Walking a nanobody across the face of a bacterial core-binding domain

The target is a core-binding (CB) domain-containing protein from bacteria.

Target sequence: MSPTELERYHRLYELHLTNLTLQGKRPATIDAYSRAVRRISEFFDRSPDTLSTTDLKNFFASLISTHSWSTVKLDRSGLQFFYCHTLNY

Starting nanobody, with residues numbered straight along the chain: DVQLVESGGGVVQPGGSLRLSCVASGYDIRDLSMGWYRQAPGKEREKVAHILVNGVQNYADSAKGRFTISRDESKNTVYLQMNSLRPEDTAAYYCRAADFPRFRLYWGQGTLVTVSS

Backbone model:
């Protein structure tokens, strides 16, 4: 990840936290949904706004093989929240 | 601050092998996402491979099956084993450490790899 991309990722991550708080999410939900964004970004070494639908499918295929179904569901929900509310997708 | 020193670059014939090393100081590599990037003349710097804090390895398509990233935590060192080298692998290779929780990147000065007959 380049310095410019990392700075953009940092800003988007902080917006994600703000949007979670503004929608009244509980602390446990904020923690789980923020971890979802960190996990996918670190997995690809890329900001989540740069990921394609194919990238997301590949990420979840890997996650299913390495994590519990409850973790997979939380990561899916957290990423759906991020793309919908922070990136307006 | 993290300091990174790469070594192991050189001139090699096509089909040859090289092992790059990156010695980190100032931080434990177990707490960093470590990676190798390369930049050929006139091209943008591109990721070759990275290893996550949890030890998961990811490779660019151009590196899969030929390159292996690894780390030796006792030596605070990251390696790139490059096999079946091709002329298009000619580049400056950079070690990169990422502290994602703190949103910080650290770069080495690079080591030159030349693949020519």
């Amino acid at each position: 990840m380049s310095p410019t991309e990392l700075e953009r990722y940092h800003r988007l991550y902080e917006l994600h936290l703000t949007n979670l708080t503004l929608q009244g999410k509980r602390p446990a939900t904020i923690d789980a949904y923020s971890r979802a964004v960190r996990r996918i970004s670190e997995f690809f070494d890329r900001s989540p706004d740069t990921l394609s639908t194919t990238d997301l499918k590949n990420f979840f295929a890997s996650l299913i093989s390495t994590h519990s179904w409850s973790t997979v569901k939380l990561d899916r929900s957290g990423l759906q929240f991020f793309y919908c509310h922070t990136l307006n997708y | 601050d993290v300091q990174l020193v790469e070594s192991g670059g050189g001139v090699v014939q096509p089909g040859g092998s090289l092992r790059l090393s990156c010695v980190a100081s100032g931080y434990d590599i177990r707490d960093l996402s470590m990676g190798w990037y390369r930049q050929a003349p006139g091209k943008e710097r591109e990721k070759v491979a990275h290893i996550l804090v949890n030890g998961v390895q990811n490779y660019a398509d151009s590196a899969k099956g030929r390159f292996t990233i690894s780390r030796d935590e006792s030596k605070n060192t990251v390696y790139l084993q490059m096999n079946s080298l091709r002329p298009e692998d000619t580049a400056a290779y950079y070690c990169r450490a990422a502290d994602f929780p703190r949103f910080r990147l650290y770069w080495g000065q690079g080591t030159l790899v030349t693949v020519s007959s």

Nothing here was measured in a lab: the structures are predicted, and each effect was called from a structure prediction model's own score for the interface.

The first mutant carried p.Phe100Tyr, in the nanobody's CDR3 loop. Phe100 packed against Met1, Leu6 and Glu42 of the target, a mostly greasy patch with an acid at its edge. The interaction made by the p.Phe100Tyr variant was predicted to lose strength against the reference, so the starting design stayed in place. The model gave no trustworthy position for Tyr100, so its contacts can't explain the drop. One plausible cost is the added hydroxyl, which brings polarity to a side chain that had been resting on Met1 and Leu6.

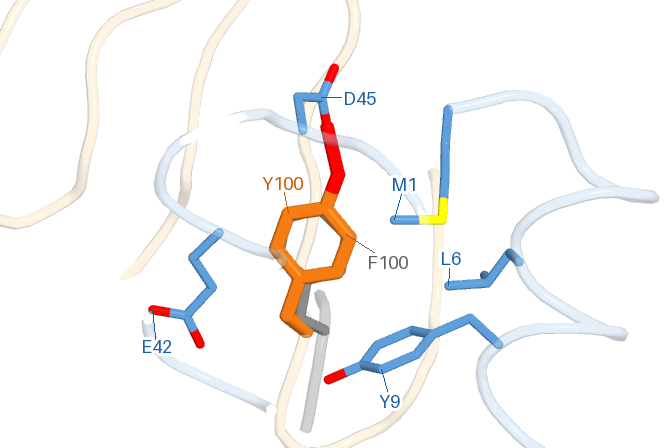
Close-up of p.Phe100Tyr, with the old side chain in gray, the new one in orange and target residues Met1, Leu6, Tyr9, Glu42 and Asp45 in blue. These views use one predicted model apiece and draw its polar contacts as dashes; the text counts only contacts that most of the models share.

Next came p.Phe103Asn, a few residues further along CDR3. Phe103 sat against the target's Leu6, Tyr9, His10 and Tyr13, all on one helix. The p.Phe103Asn variant looked, by prediction, like a far worse binder than the reference, which was kept. Asn103 could not be placed reliably. Asparagine is small, polar and without a ring, so it probably cannot replace the broad nonpolar surface that phenylalanine offered those residues.

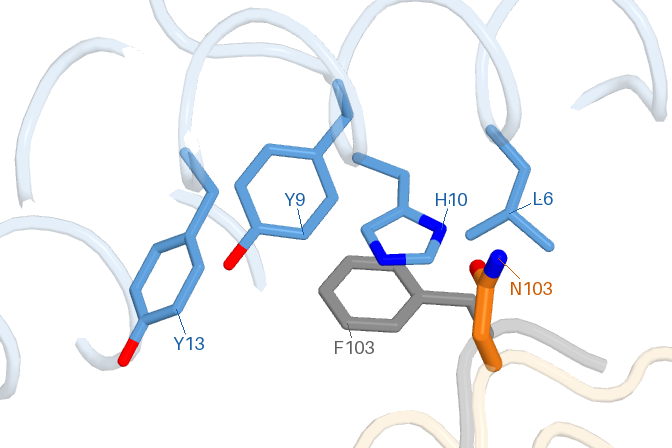
Close-up of p.Phe103Asn, laid onto the earlier design's pose, with target residues Leu6, Tyr9, His10 and Tyr13.

The third mutant moved to CDR1 with p.Ser33Thr. Ser33 had no steady contact with the target. The p.Ser33Thr variant was predicted to bind the target more avidly than the reference, and it became the new reference. Thr33 made no steady contact either, so the interface doesn't show where the gain came from. The swap adds one methyl group and keeps the hydroxyl; an indirect effect on the loop is possible, but that is a guess.

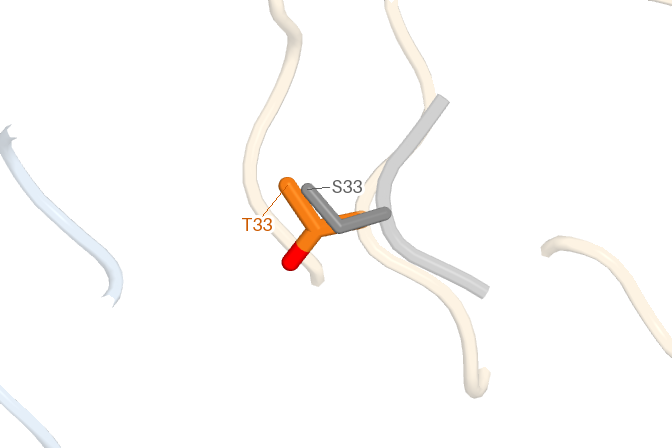
Close-up of p.Ser33Thr, where no target residue is close enough to be drawn.

With Thr33 in place, p.Phe103His was tried. The residue being replaced still packed on the target's Leu6, Tyr9, His10 and Tyr13. From what the model says, p.Phe103His likely diminishes binding, and by a wide margin, so the reference did not change. The new side chain had no dependable pose. Histidine does have an aromatic ring, but a smaller and more polar one, which probably suits this largely nonpolar contact less well.

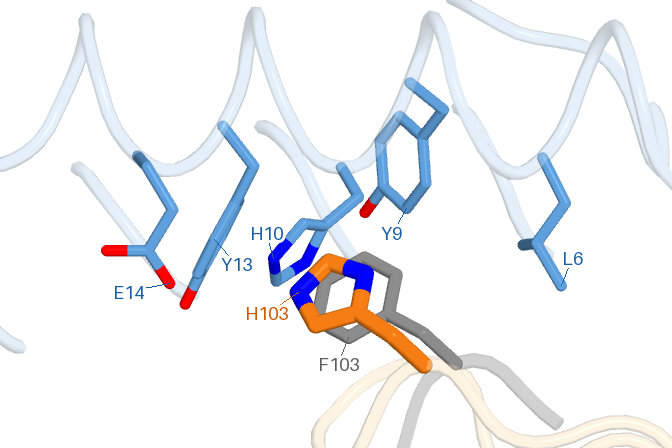
Close-up of p.Phe103His with target residues Leu6, Tyr9, His10, Tyr13 and Glu14.

The following mutant combined two swaps, p.Val56Asp in CDR2 and p.Arg96Lys in CDR3. Val56 made only glancing contact with the target's Phe43, while Arg96 formed a salt bridge with the target's Asp45. The interaction made by the p.Val56Asp and p.Arg96Lys variant was predicted to lose a great deal of strength against the reference, which stood. Neither new side chain was confidently placed. Lysine keeps the positive charge, while aspartate would bring a negative one near a nonpolar ring. The two changes were never separated, so the blame can't be divided between them.

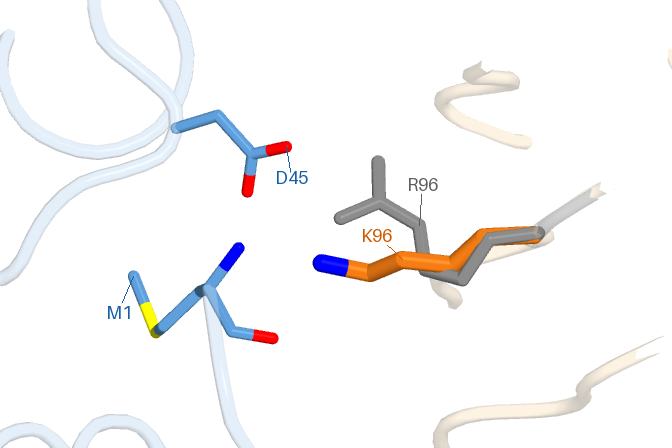
Close-up of p.Arg96Lys, laid onto the earlier design's pose, with target residues Met1 and Asp45.

Then p.Phe100Tyr was made again, this time beside Thr33. In this reference Phe100 packed on the target's Met1, Leu6, Glu42 and Asp45. The p.Phe100Tyr variant looked, by prediction, like a worse binder than the reference, and it was not carried forward. Here the new residue could be seen: Tyr100 still packed on Met1, Leu6 and Glu42, and it gained a hydrogen bond to Asp45. That bond apparently did not repay the cost of placing a polar group at a site that had been served by a plain ring.

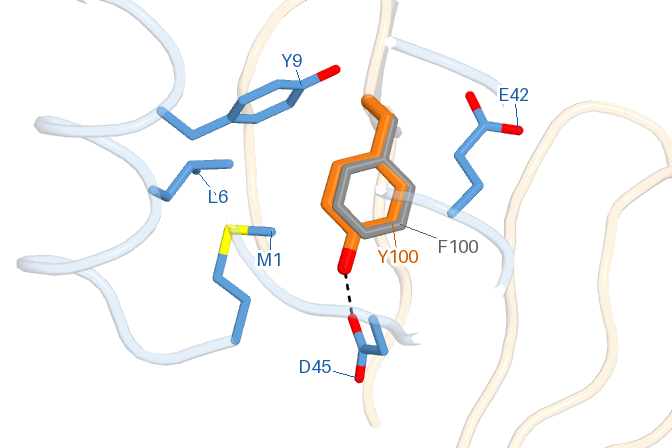
Close-up of p.Phe100Tyr in the Thr33 background, with target residues Met1, Leu6, Tyr9, Glu42 and Asp45.

The next swap was p.Pro101Arg, beside Phe100 in CDR3. Pro101 had no steady contact with the target. The p.Pro101Arg variant was predicted to bind the target far more avidly than the reference, and it took over that role. Arg101 packed on the target's Arg38, even though the two carry like charges. Elsewhere, Thr33 now hydrogen-bonded to Glu42, and Val53 packed on Glu42 and bonded to it through its own backbone. Some packing was lost, by His50 on Phe44, Phe100 on Asp45 and Phe103 on Leu6. The long arginine chain probably helps by reaching a surface that proline did not, though the contacts alone don't account for so large a gain.

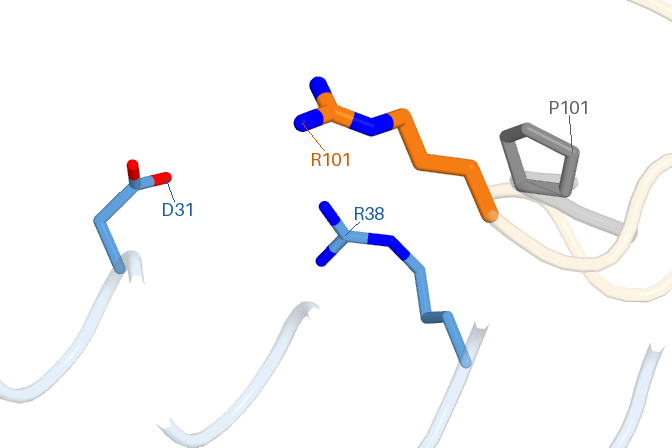
Close-up of p.Pro101Arg with target residues Asp31 and Arg38.

Against this new reference came p.Phe100Leu. Phe100 now packed on the target's Met1, Tyr9, Ser41 and Glu42, and its backbone hydrogen-bonded to Tyr9. From what the model says, p.Phe100Leu likely diminishes binding severely, and the Arg101 design remained the reference. Leu100 touched only Met1 and Glu42, and the backbone bond to Tyr9 was gone. Thr33 and His50 also lost their hydrogen bonds to Glu42, and Leu52 its packing there, while Leu105 gained packing on Pro3. Leucine is nonpolar but smaller and not aromatic, which probably leaves the site underfilled.

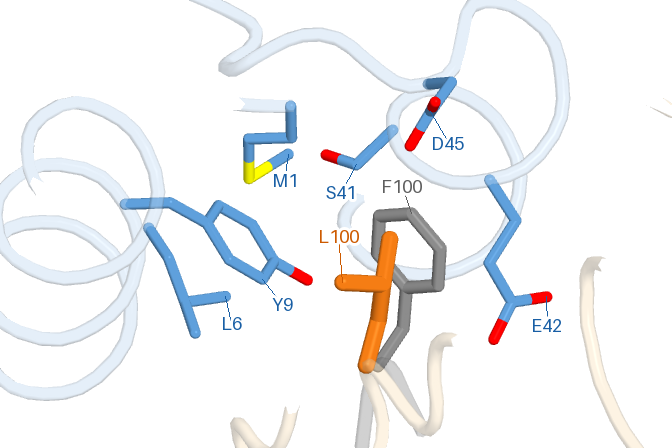
Close-up of p.Phe100Leu with target residues Met1, Leu6, Tyr9, Ser41, Glu42 and Asp45.

A double mutant followed, p.Phe100Tyr with p.Phe103His. Phe100 had the contacts just described, and Phe103 packed on the target's Tyr9, His10 and Tyr13. The interaction made by the p.Phe100Tyr and p.Phe103His variant was predicted to lose much of its strength against the reference, which was retained. Yet both residues kept their packing, Tyr100 added a hydrogen bond to Asp45, and His103 added one to His10. Asn54 also gained packing on His67, while His50 lost its bond to the backbone of Glu42. On contacts alone this is hard to explain; added polarity at two aromatic, largely nonpolar positions may be the price.

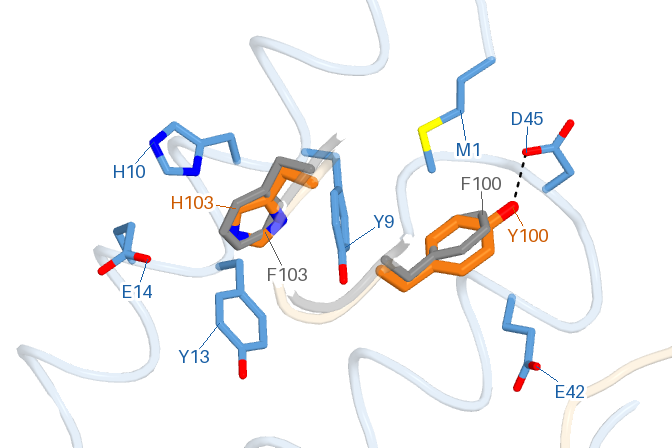
Close-up of p.Phe100Tyr and p.Phe103His with target residues Met1, Tyr9, His10, Tyr13, Glu14, Glu42 and Asp45.

Attention returned to CDR3's charged residue with p.Arg96Glu. Arg96 held its salt bridge with the target's Asp45. The p.Arg96Glu variant looked, by prediction, like a far worse binder than the reference, and was set aside. Glu96 had no reliable pose, but the chemistry is simple: the swap puts a negative charge where a positive one had faced an acid, so attraction probably gave way to repulsion.

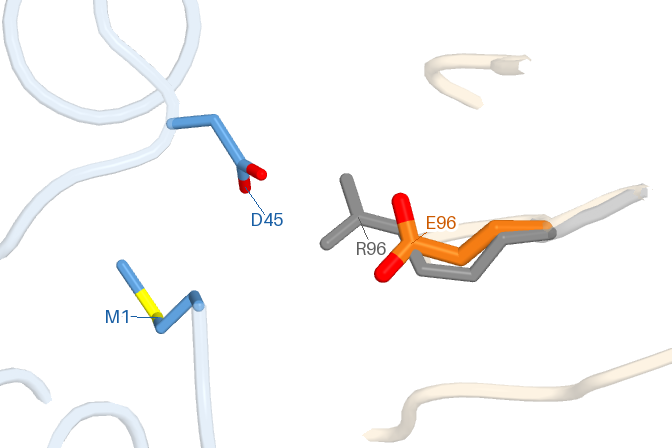
Close-up of p.Arg96Glu, laid onto the earlier design's pose, with target residues Met1 and Asp45.

Another pair came next, p.Leu52Phe in CDR2 and p.Phe100Gly in CDR3. Leu52 packed on the target's Glu42 and Phe43, and Phe100 covered Met1, Tyr9, Ser41 and Glu42. The p.Leu52Phe and p.Phe100Gly variant was predicted to bind the target far less avidly than the reference, which held its place. Neither new residue was placed with confidence. Glycine has no side chain to pack with, which probably hurt, but the share due to Phe52 can't be told from this mutant.

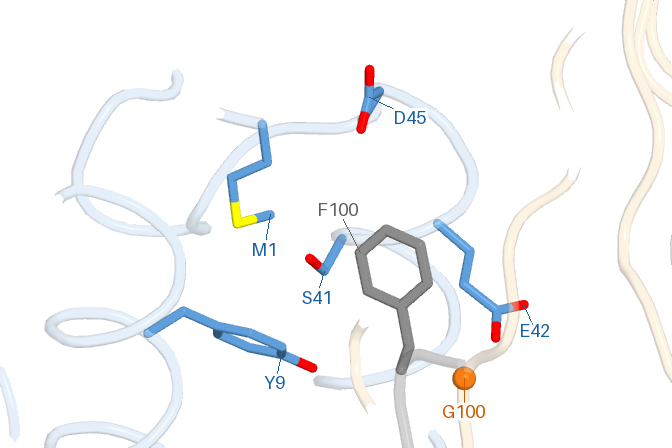
Close-up of p.Phe100Gly with target residues Met1, Tyr9, Ser41, Glu42 and Asp45.

The next mutant carried p.Val53Glu in CDR2. Val53 packed on the target's Glu42 and made a hydrogen bond to it through its backbone. From what the model says, p.Val53Glu likely has little or no effect on binding, and the reference was left unchanged. Glu53 lay near Glu42 with a like charge, and the old contacts there disappeared, along with the hydrogen bonds from Thr33 and His50 to Glu42. In return, Lys47 bonded to the backbone of Phe44, and Phe100 packed on Arg38 and Asp45. Those gains may roughly offset the losses.

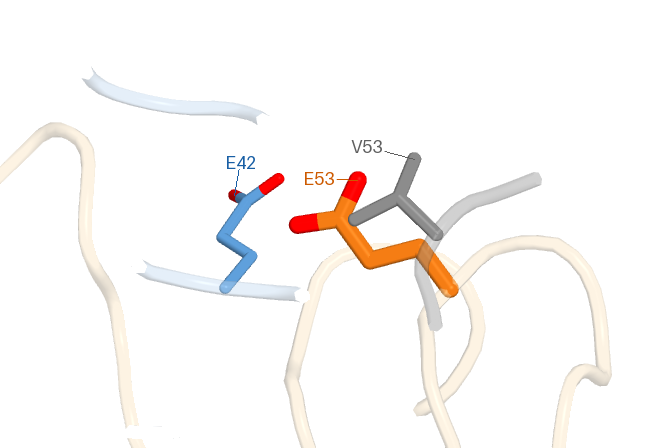
Close-up of p.Val53Glu with target residue Glu42.

Both CDR3 phenylalanines changed again in p.Phe100Met with p.Phe103Tyr. Phe100 packed on the target's Met1, Tyr9, Ser41 and Glu42, and Phe103 on Tyr9, His10 and Tyr13. The interaction made by the p.Phe100Met and p.Phe103Tyr variant was predicted to lose strength heavily against the reference, which was kept. Met100 traded Ser41 for Leu6 and kept the backbone bond to Tyr9. Tyr103 kept its packing and added both packing and a hydrogen bond to Glu14. His50 and Val53, however, lost contacts with Glu42. Losing one ring and adding a hydroxyl to the other may both matter, but the pair doesn't show which counted more.

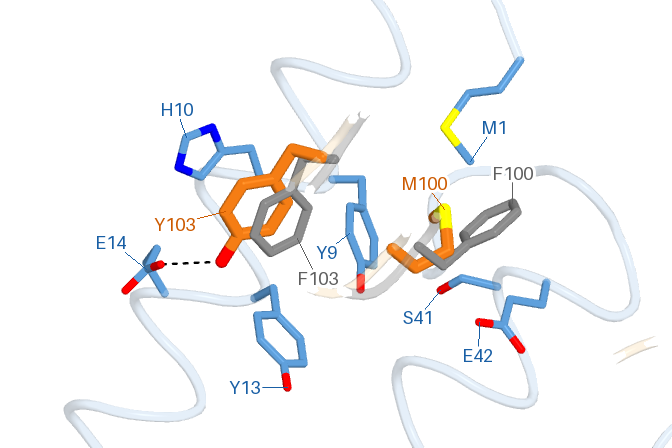
Close-up of p.Phe100Met and p.Phe103Tyr with target residues Met1, Tyr9, His10, Tyr13, Glu14, Ser41 and Glu42.

In CDR2, p.Leu52Tyr was then tested alone. Leu52 packed on the target's Glu42 and Phe43. The p.Leu52Tyr variant looked, by prediction, like a far worse binder than the reference, which went on unchanged. Tyr52 kept only Phe43. Thr33 lost its bond to Glu42, and His50 lost its bonds to the backbones of Glu42 and Phe43, against one gain, Phe100 packing on Asp45. The bulk of tyrosine probably disturbs this crowded stretch.

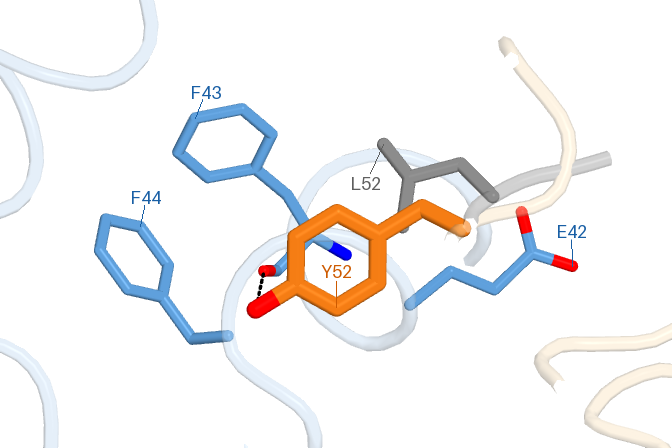
Close-up of p.Leu52Tyr with target residues Glu42, Phe43 and Phe44.

The swap p.Thr33Ser put the original CDR1 residue back. By now Thr33 packed on the target's Glu42 and hydrogen-bonded to it. The p.Thr33Ser variant was predicted to bind the target about as well as the reference, so nothing was carried forward. Ser33 kept the packing but not the hydrogen bond, which suggests that this bond adds little here.

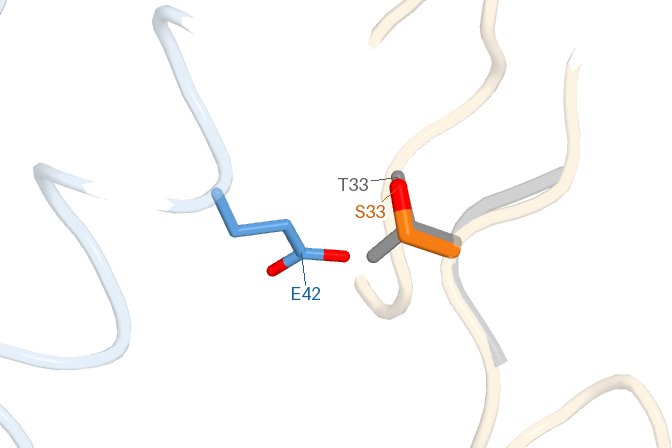
Close-up of p.Thr33Ser with target residue Glu42.

Next, p.Phe103Ile replaced the ring that packed on the target's Tyr9, His10 and Tyr13. From what the model says, p.Phe103Ile likely diminishes binding by a large amount, and the reference stayed. Ile103 still packed on all three and even reached Leu6, while His50 lost its bonds to the backbones of Glu42 and Phe43. Isoleucine is greasy but not aromatic, so the ring itself probably matters beside those tyrosines and the histidine.

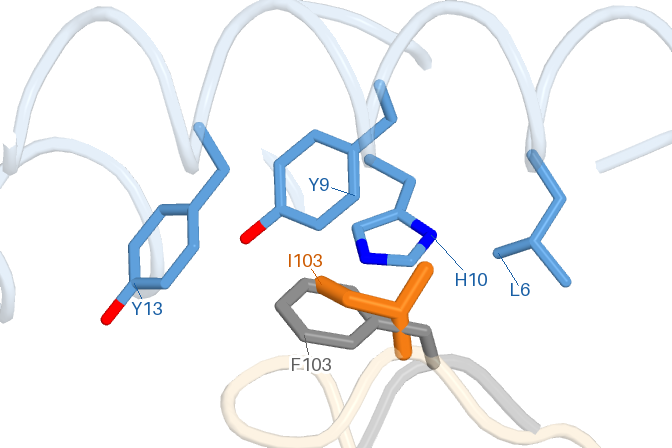
Close-up of p.Phe103Ile with target residues Leu6, Tyr9, His10 and Tyr13.

The last mutant paired p.Leu52His with p.Asn54Asp, both in CDR2. Leu52 packed on the target's Glu42 and Phe43, and Asn54 just grazed His67. The interaction made by the p.Leu52His and p.Asn54Asp variant was predicted to gain strength over the reference, and the pair was carried forward. His52 kept both of Leu52's contacts. Asp54 formed a salt bridge with Arg39 and both packed on and hydrogen-bonded to His67. Lys47 gained a salt bridge with Asp45, and His50 packed on Phe44, though Thr33, His50 and Val53 lost hydrogen bonds to Glu42. Placing a negative charge by Arg39 is a likely source of the gain, but the two swaps were not tested apart.

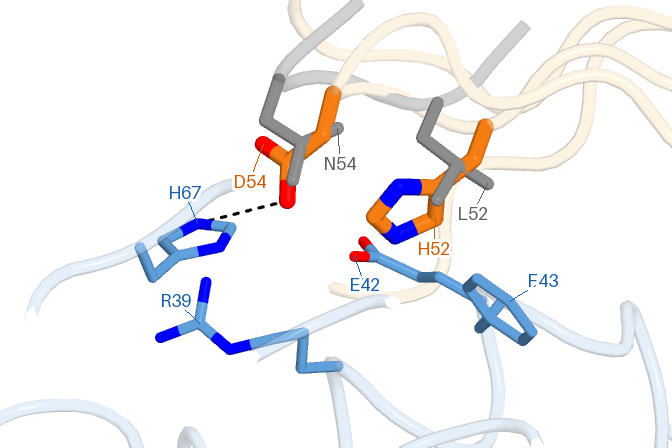
Close-up of p.Leu52His and p.Asn54Asp with target residues Arg39, Glu42, Phe43 and His67.

That mutant was the best overall, predicted to bind far better than the starting nanobody. It carries Thr33, His52, Asp54 and Arg101.

Final nanobody: DVQLVESGGGVVQPGGSLRLSCVASGYDIRDLTMGWYRQAPGKEREKVAHIHVDGVQNYADSAKGRFTISRDESKNTVYLQMNSLRPEDTAAYYCRAADFRRFRLYWGQGTLVTVSS

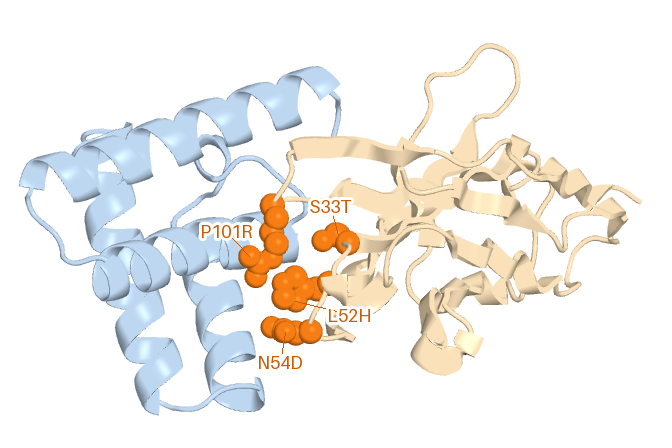
The whole final complex, with the target in pale blue, the binder in pale orange and the side chains that differ from the start as orange spheres.

What do the predictions favor against this target? First, phenylalanine at binder positions 100 and 103. At 100, tyrosine alone was predicted to be worse and leucine far worse. At 103, asparagine, histidine and isoleucine each fell far behind on their own, so neither a ring nor greasiness was enough by itself. New hydrogen bonds did not rescue the tyrosine at 100, and the double mutants at these positions fared no better.

Second, they favor matching charge. Position 96 wants a positive side chain facing the target's Asp45, and glutamate there should be avoided. Arginine is the safe choice, since lysine was tried only alongside another change. An acid at 54 can pair with the target's Arg39, though its benefit was seen only together with His52. Position 101 warns against applying the charge rule too strictly: arginine there was strongly favored despite lying near Arg38.

Third, position 52 needs a side chain that fits against Glu42 and Phe43. Tyrosine should be avoided, while histidine worked in its pair. Positions 33 and 53 look more forgiving: serine and threonine ended up about equal at 33 once Arg101 was present, and glutamate matched valine at 53. Tyr37, His50 and Leu105 also touch the target in the final model, but they were never varied, so how much they matter remains open.